# Antibody Fv design against a DUF3768 domain-containing protein

The binder, an antibody Fv, covers two adjoining patches on a DUF3768 domain-containing protein from Sphingomonadales. Its heavy chain lies across exposed strands, a neighbouring loop and the target's C-terminus. Its light chain meets the N-terminal helix, and both chains reach an acidic loop.

Target sequence: MTAGTLSRSERIGRLNDRARQAMGLACVAVATEGFRGLPEADQSRVRELVETYDAFTPDNDPYGERDFGTIYRDEDGRWTTSYPAQGKPTEKVFWKIDAYDRALQFGSEDPANPAVTRRVLTIMLASEY

Starting design: VH: QVQLQESGPGLVAPSQSLSITCTVSGFSLSVNAINWVRQPPGKGLEWLGMIWLLPARRYNSALKSRLSISKDNSKSQVFLKMNSLHTDDTARYYCARDNGKELDYWGQGTTVTVSS VL: DIVLTQSPASLSASVGETVTITCRASGNTEKYIAWYQQKQGKSPQLLVYYASYLADGVPSRFSGSGSGTQYSLKINSLQPDDFGSYYCQHHDSSAATFGGGTKLEIK

All structures and effects described here are computed, not measured. Residues are numbered sequentially along each chain, without an antibody numbering scheme. Each mutant is made from the incumbent, the best design so far, and compared with it.

1. Tyrosine in place of heavy-chain Asn32 comes with proline in place of heavy-chain Leu53. The asparagine rests against target Tyr129, and the leucine grazes target Lys96, Asp98, Tyr100 and Thr122. This mutant is a weaker predicted hit than the incumbent and is dropped. The tyrosine adds a hydrogen bond to target Tyr129, but heavy-chain Ser28 loses its packing against target Glu128. This pair alone cannot show which substitution is responsible.

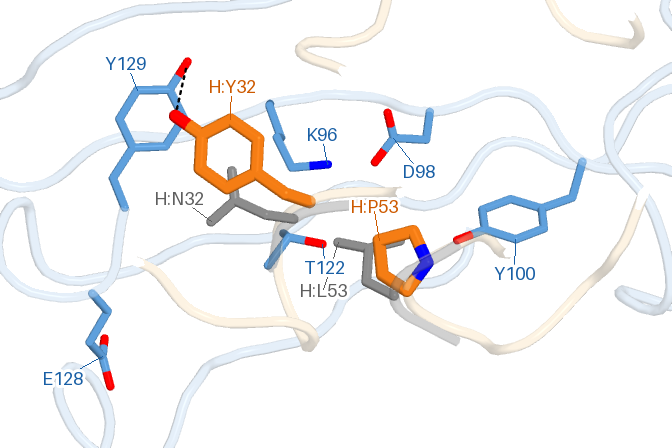
Tyrosine in place of heavy-chain Asn32 and proline in place of heavy-chain Leu53 near target Lys96, Tyr100 and Tyr129, with old side chains gray, new ones orange and target residues blue. Dashes in these pictures mark polar contacts in a single prediction; the text follows the consensus of the predictions, so the two can differ.

2. Alanine goes in place of light-chain His91, which has no consistent contact with the target. Predicted engagement fades sharply, and the incumbent stays. The mutant cannot be placed reliably on the target. Direct contacts do not explain this, though the histidine may support the surrounding binding loops.

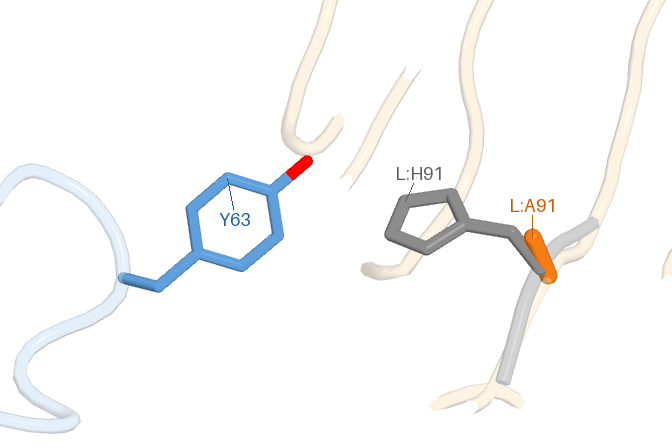
Alanine in place of light-chain His91, with target Tyr63.

3. Proline in place of heavy-chain Leu53 now comes alone, removing the leucine that brushes the target's strands. The computed verdict is a large gain, and this mutant becomes the incumbent. Proline also touches the strands only lightly, but heavy-chain Glu102 now lies against target Tyr63 and light-chain Tyr50 against target Pro62, while light-chain Ser93 loses a hydrogen bond. Proline restricts the backbone and may hold CDR-H2 in a favorable shape. The comparison points to the tyrosine as the liability in mutant 1.

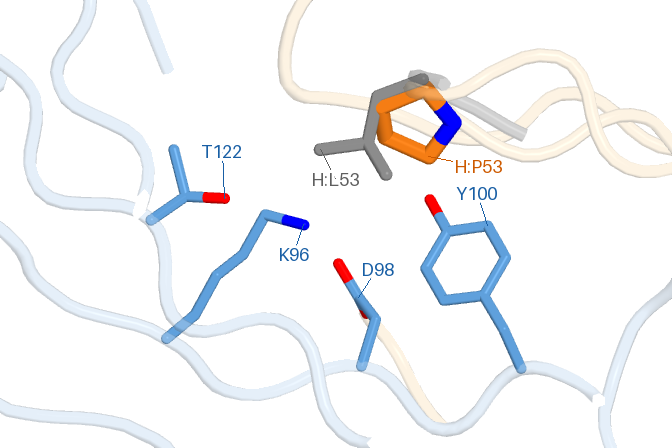
Proline in place of heavy-chain Leu53, with target Lys96, Asp98, Tyr100 and Thr122.

4. Phenylalanine goes in place of heavy-chain Trp52, which lies against target Asp98, Tyr100 and Gly107. The substitution is a predicted gain for binding and is carried forward. Phenylalanine keeps the Tyr100 and Gly107 contacts and gives up Asp98. The smaller ring may fit this spot without crowding a charged group.

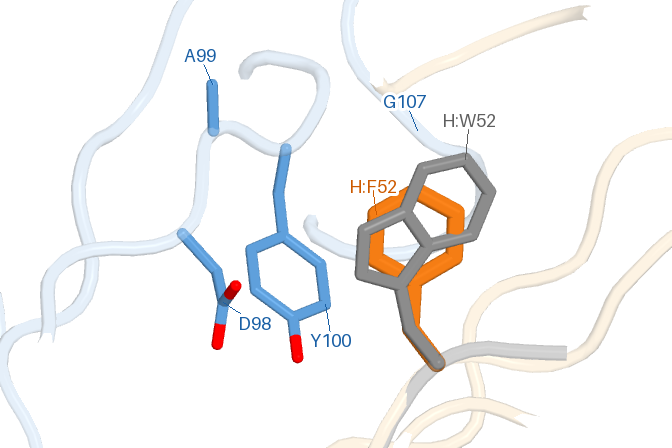
Phenylalanine in place of heavy-chain Trp52, with target Asp98, Tyr100 and Gly107.

5. Histidine goes in place of light-chain Tyr32, which nestles among target Arg8, Tyr63 and Glu65 and hydrogen-bonds to the last. The mutant is predicted to bind far worse, so tyrosine stays. Histidine retains the hydrogen bond but packs only against Tyr63, and heavy-chain Lys101 loses its packing with target Glu65. The larger ring is probably needed to span the helix and the acidic loop.

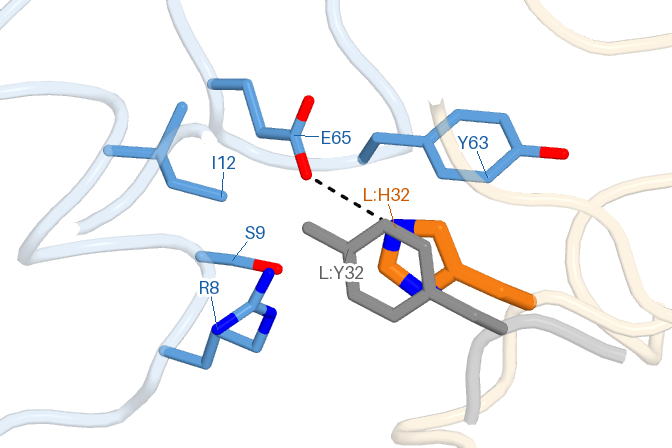
Histidine in place of light-chain Tyr32, with target Arg8, Tyr63 and Glu65.

6. Aspartate goes in place of light-chain Glu30, which leans on target Arg8 and hydrogen-bonds to its backbone. Were the binder to take this on, the expected result would be about the same binding, so the incumbent stands. The shorter acid keeps the packing without the hydrogen bond, suggesting that the bond contributes little.

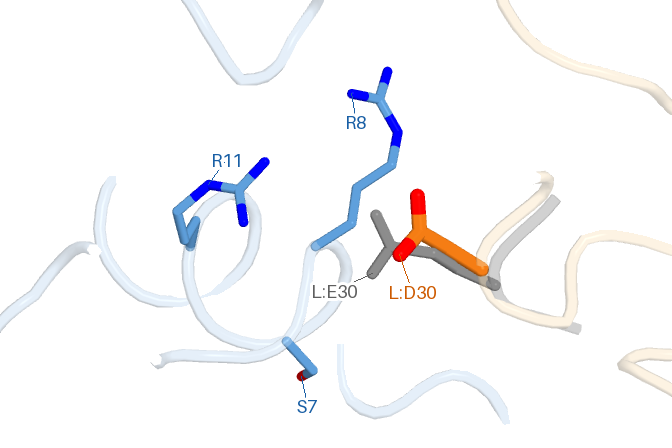
Aspartate in place of light-chain Glu30, with target Ser7, Arg8 and Arg11.

7. Glutamate in place of heavy-chain Asn32 accompanies alanine in place of light-chain Ser94. In the incumbent, these residues hydrogen-bond to the target backbone at Tyr129 and Ser108, respectively. The mutant is a far weaker predicted hit and is discarded. No dependable bound arrangement emerges. Glutamate might be repelled by the target's terminal carboxylate, and alanine lacks serine's hydroxyl, but their effects cannot be separated.

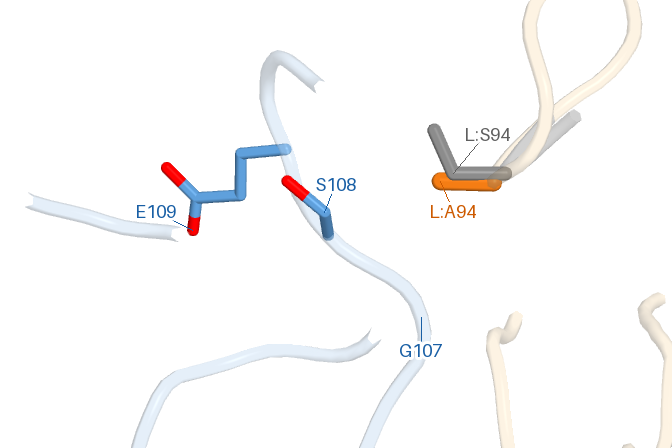
Alanine in place of light-chain Ser94, with target Gly107, Ser108 and Glu109.

8. The heavy chain takes threonine in place of Arg57 and tyrosine in place of Lys101. The arginine pairs backbone to backbone with target Gln105 and Gly107. The lysine lies along target Tyr63 and forms salt bridges with target Glu65 and Asp67. Modelled engagement fades steeply, and neither substitution is kept. The binder sits differently, with the threonine making no lasting contact and the tyrosine against target Pro114. Losing the salt bridges may contribute, although neither change is isolated.

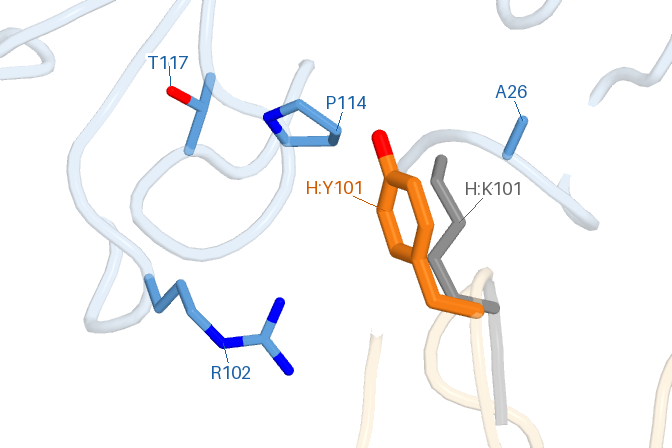
Tyrosine in place of heavy-chain Lys101 near target Arg102 and Pro114, with the old binder laid onto the new pose.

9. Glutamine goes in place of heavy-chain Ala56, which tucks against target Tyr100, Gln105 and Phe106. The computed verdict is a large loss, and alanine stays. The mutant's position on the target is uncertain. A space that suits a methyl group probably cannot take a long polar side chain.

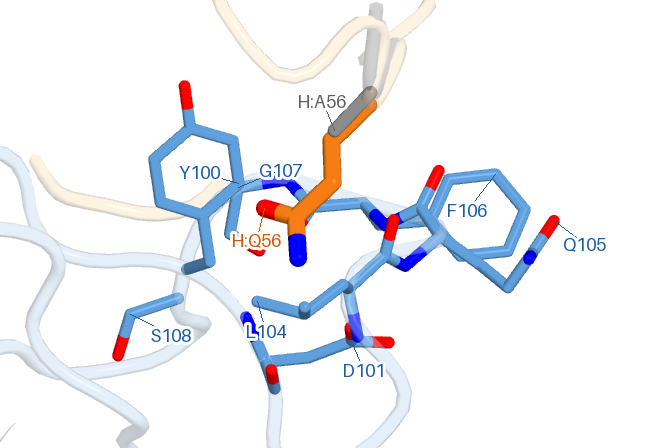
Glutamine in place of heavy-chain Ala56 near target Tyr100, Gln105 and Phe106, with the mutant laid onto the earlier design's pose.

10. Phenylalanine goes in place of heavy-chain Val31, which touches target Met124 and Tyr129 and hydrogen-bonds through its backbone to target Lys96. The substitution is a predicted loss for binding and is dropped. The ring additionally reaches target Thr32, Thr122 and Glu128. However, heavy-chain Ser28 shifts its backbone bond from target Glu128 to Tyr129, and heavy-chain Arg57 and Arg97 lose hydrogen bonds. The added bulk seems to cost more nearby than it gains locally.

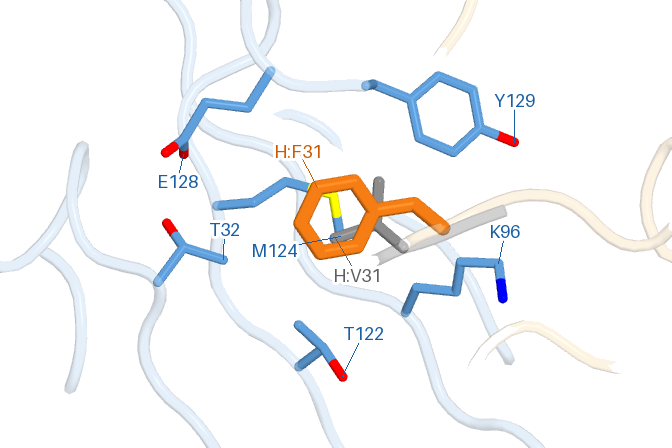
Phenylalanine in place of heavy-chain Val31, with target Thr32, Met124 and Tyr129.

11. Phenylalanine in place of heavy-chain Asn32 comes with isoleucine in place of light-chain Ser94. The old residues hydrogen-bond to the backbone of target Tyr129 and Ser108. The mutant is predicted to bind far worse and is set aside. Phenylalanine rests on target Tyr129 and isoleucine on target Glu109, but those hydrogen bonds vanish, as does the one from heavy-chain Arg97 to target Tyr129. Nonpolar packing appears a poor substitute at one or both sites.

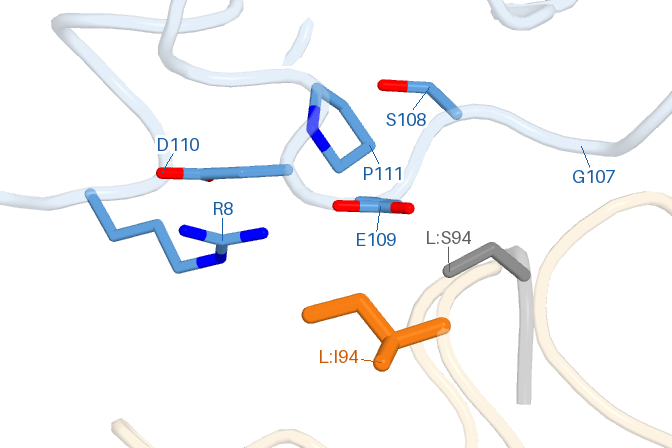
Isoleucine in place of light-chain Ser94, with target Ser108, Glu109 and Pro111.

12. The heavy chain takes proline in place of Arg97 and glutamate in place of Lys101. The arginine bonds to the backbone of target Tyr129, and the lysine pairs with the acidic loop. Were the binder to adopt both, predicted binding would be about unchanged, so the incumbent remains. The binder docks differently, with glutamate forming a salt bridge to target Arg18 and proline making no regular contact. The tie thus says little about whether the old residues are dispensable in the original arrangement.

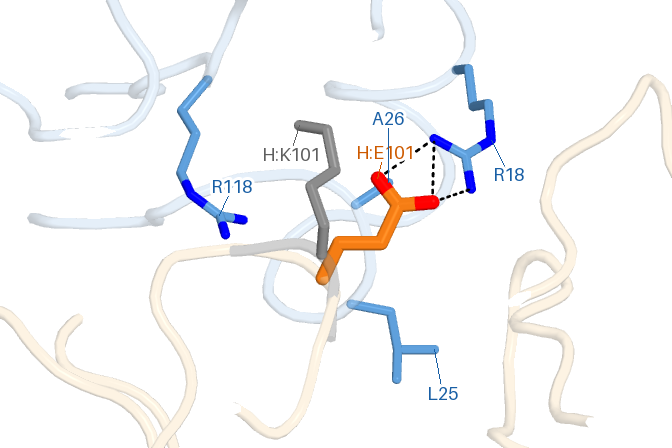
Glutamate in place of heavy-chain Lys101 near target Arg18 and Arg118, with the old binder laid onto the new pose.

13. Glutamate in place of heavy-chain Arg58 accompanies arginine in place of light-chain Tyr53. The old arginine touches target Gly107 and bonds to its backbone, while the tyrosine rests on target Pro62. The mutant is a stronger predicted hit and becomes the incumbent. Glutamate also bonds to Gly107 and lies against target Phe106, and the new arginine keeps the Pro62 contact. Heavy-chain Phe27 now meets target Tyr129, and light-chain Tyr49 meets target Tyr63. A closer overall fit may explain the gain, which cannot be assigned to either substitution.

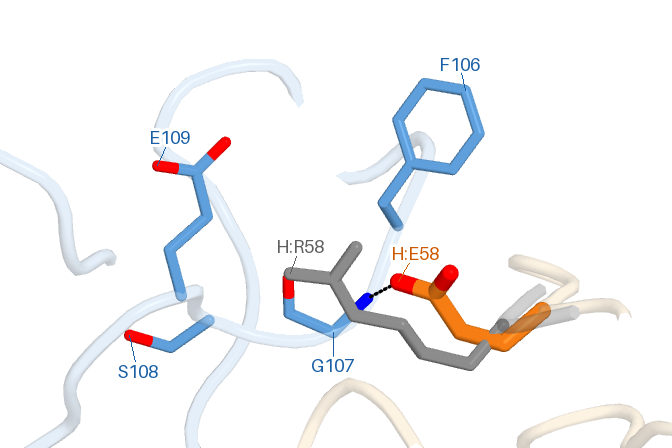
Glutamate in place of heavy-chain Arg58, with target Phe106 and Gly107.

14. Threonine goes in place of heavy-chain Val31, which sits against target Met124 and Tyr129. Predicted engagement fades, and valine stays. Threonine keeps those contacts and bonds to the backbone of target Glu128, but heavy-chain Ser28 shifts from Glu128 to target Tyr129, which heavy-chain Phe27 no longer touches. As with phenylalanine, the likely cost is a disturbed fit between CDR-H1 and the target's C-terminus.

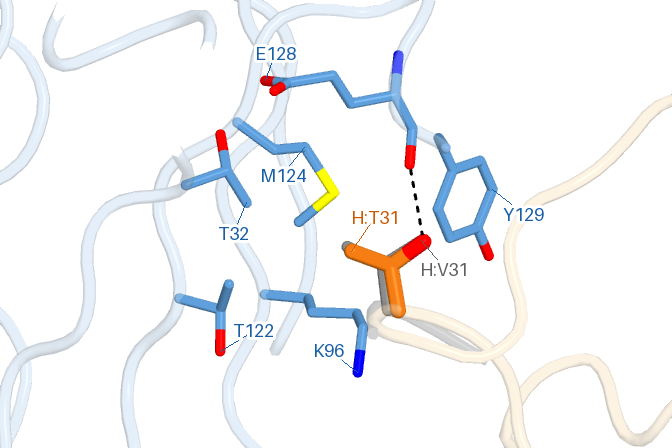
Threonine in place of heavy-chain Val31, with target Met124, Glu128 and Tyr129.

15. Tyrosine goes in place of light-chain Asp92, which makes no persistent target contact. The computed verdict is a loss, and aspartate stays. Tyrosine lies against target Arg8 and bonds to it through its own backbone. Meanwhile, heavy-chain Phe27 leaves target Tyr129 and light-chain Ser93 loses its bond to target Ser108, which may outweigh the new contacts.

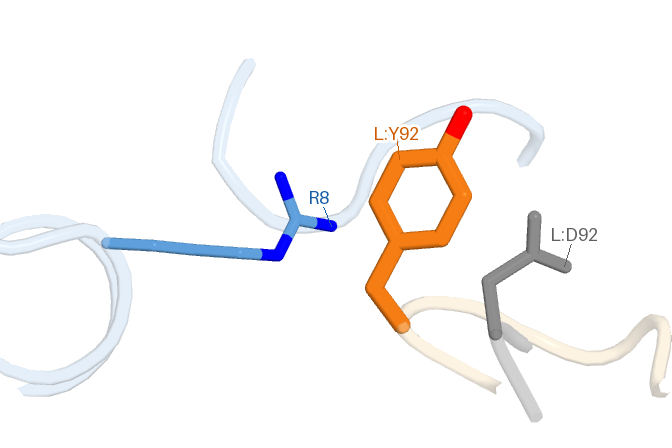
Tyrosine in place of light-chain Asp92, with target Arg8.

The best design is mutant 13, with a confidently modelled interface and far better predicted binding than the start. It carries heavy-chain Phe52, Pro53 and Glu58 and light-chain Arg53.

Final design: VH: QVQLQESGPGLVAPSQSLSITCTVSGFSLSVNAINWVRQPPGKGLEWLGMIFPLPAREYNSALKSRLSISKDNSKSQVFLKMNSLHTDDTARYYCARDNGKELDYWGQGTTVTVSS VL: DIVLTQSPASLSASVGETVTITCRASGNTEKYIAWYQQKQGKSPQLLVYYASRLADGVPSRFSGSGSGTQYSLKINSLQPDDFGSYYCQHHDSSAATFGGGTKLEIK

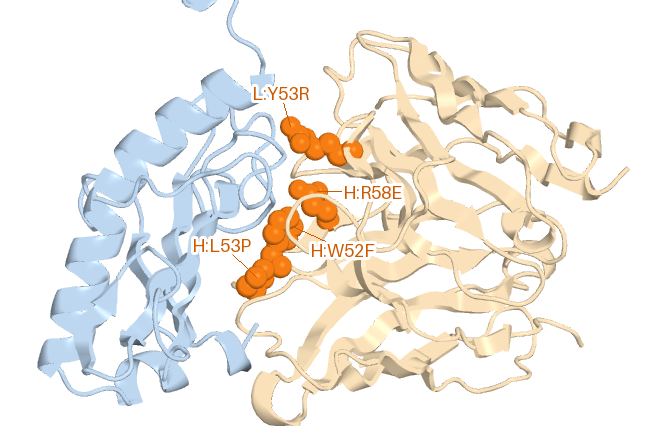
The final complex, with the target pale blue, the binder pale orange and side chains that differ from the start as orange spheres.

Along the target's strands and the neighbouring loop, the predictions favor a compact CDR-H2, with phenylalanine at heavy-chain position 52, proline at 53 and a small side chain at 56. Heavy-chain Glu58 and light-chain Arg53 are favored as a pair. At the target's C-terminus, the preference is for small, nonpolar heavy-chain Val31 and for Asn32 beside it over tyrosine. The acidic loop is held in this pose by the aromatic light-chain Tyr32 and the positive heavy-chain Lys101. The predictions disfavor added bulk at heavy-chain positions 31, 32 and 56 or light-chain position 92, a hydroxyl at heavy-chain position 31, and trimming light-chain His91, even though it makes no steady contact itself.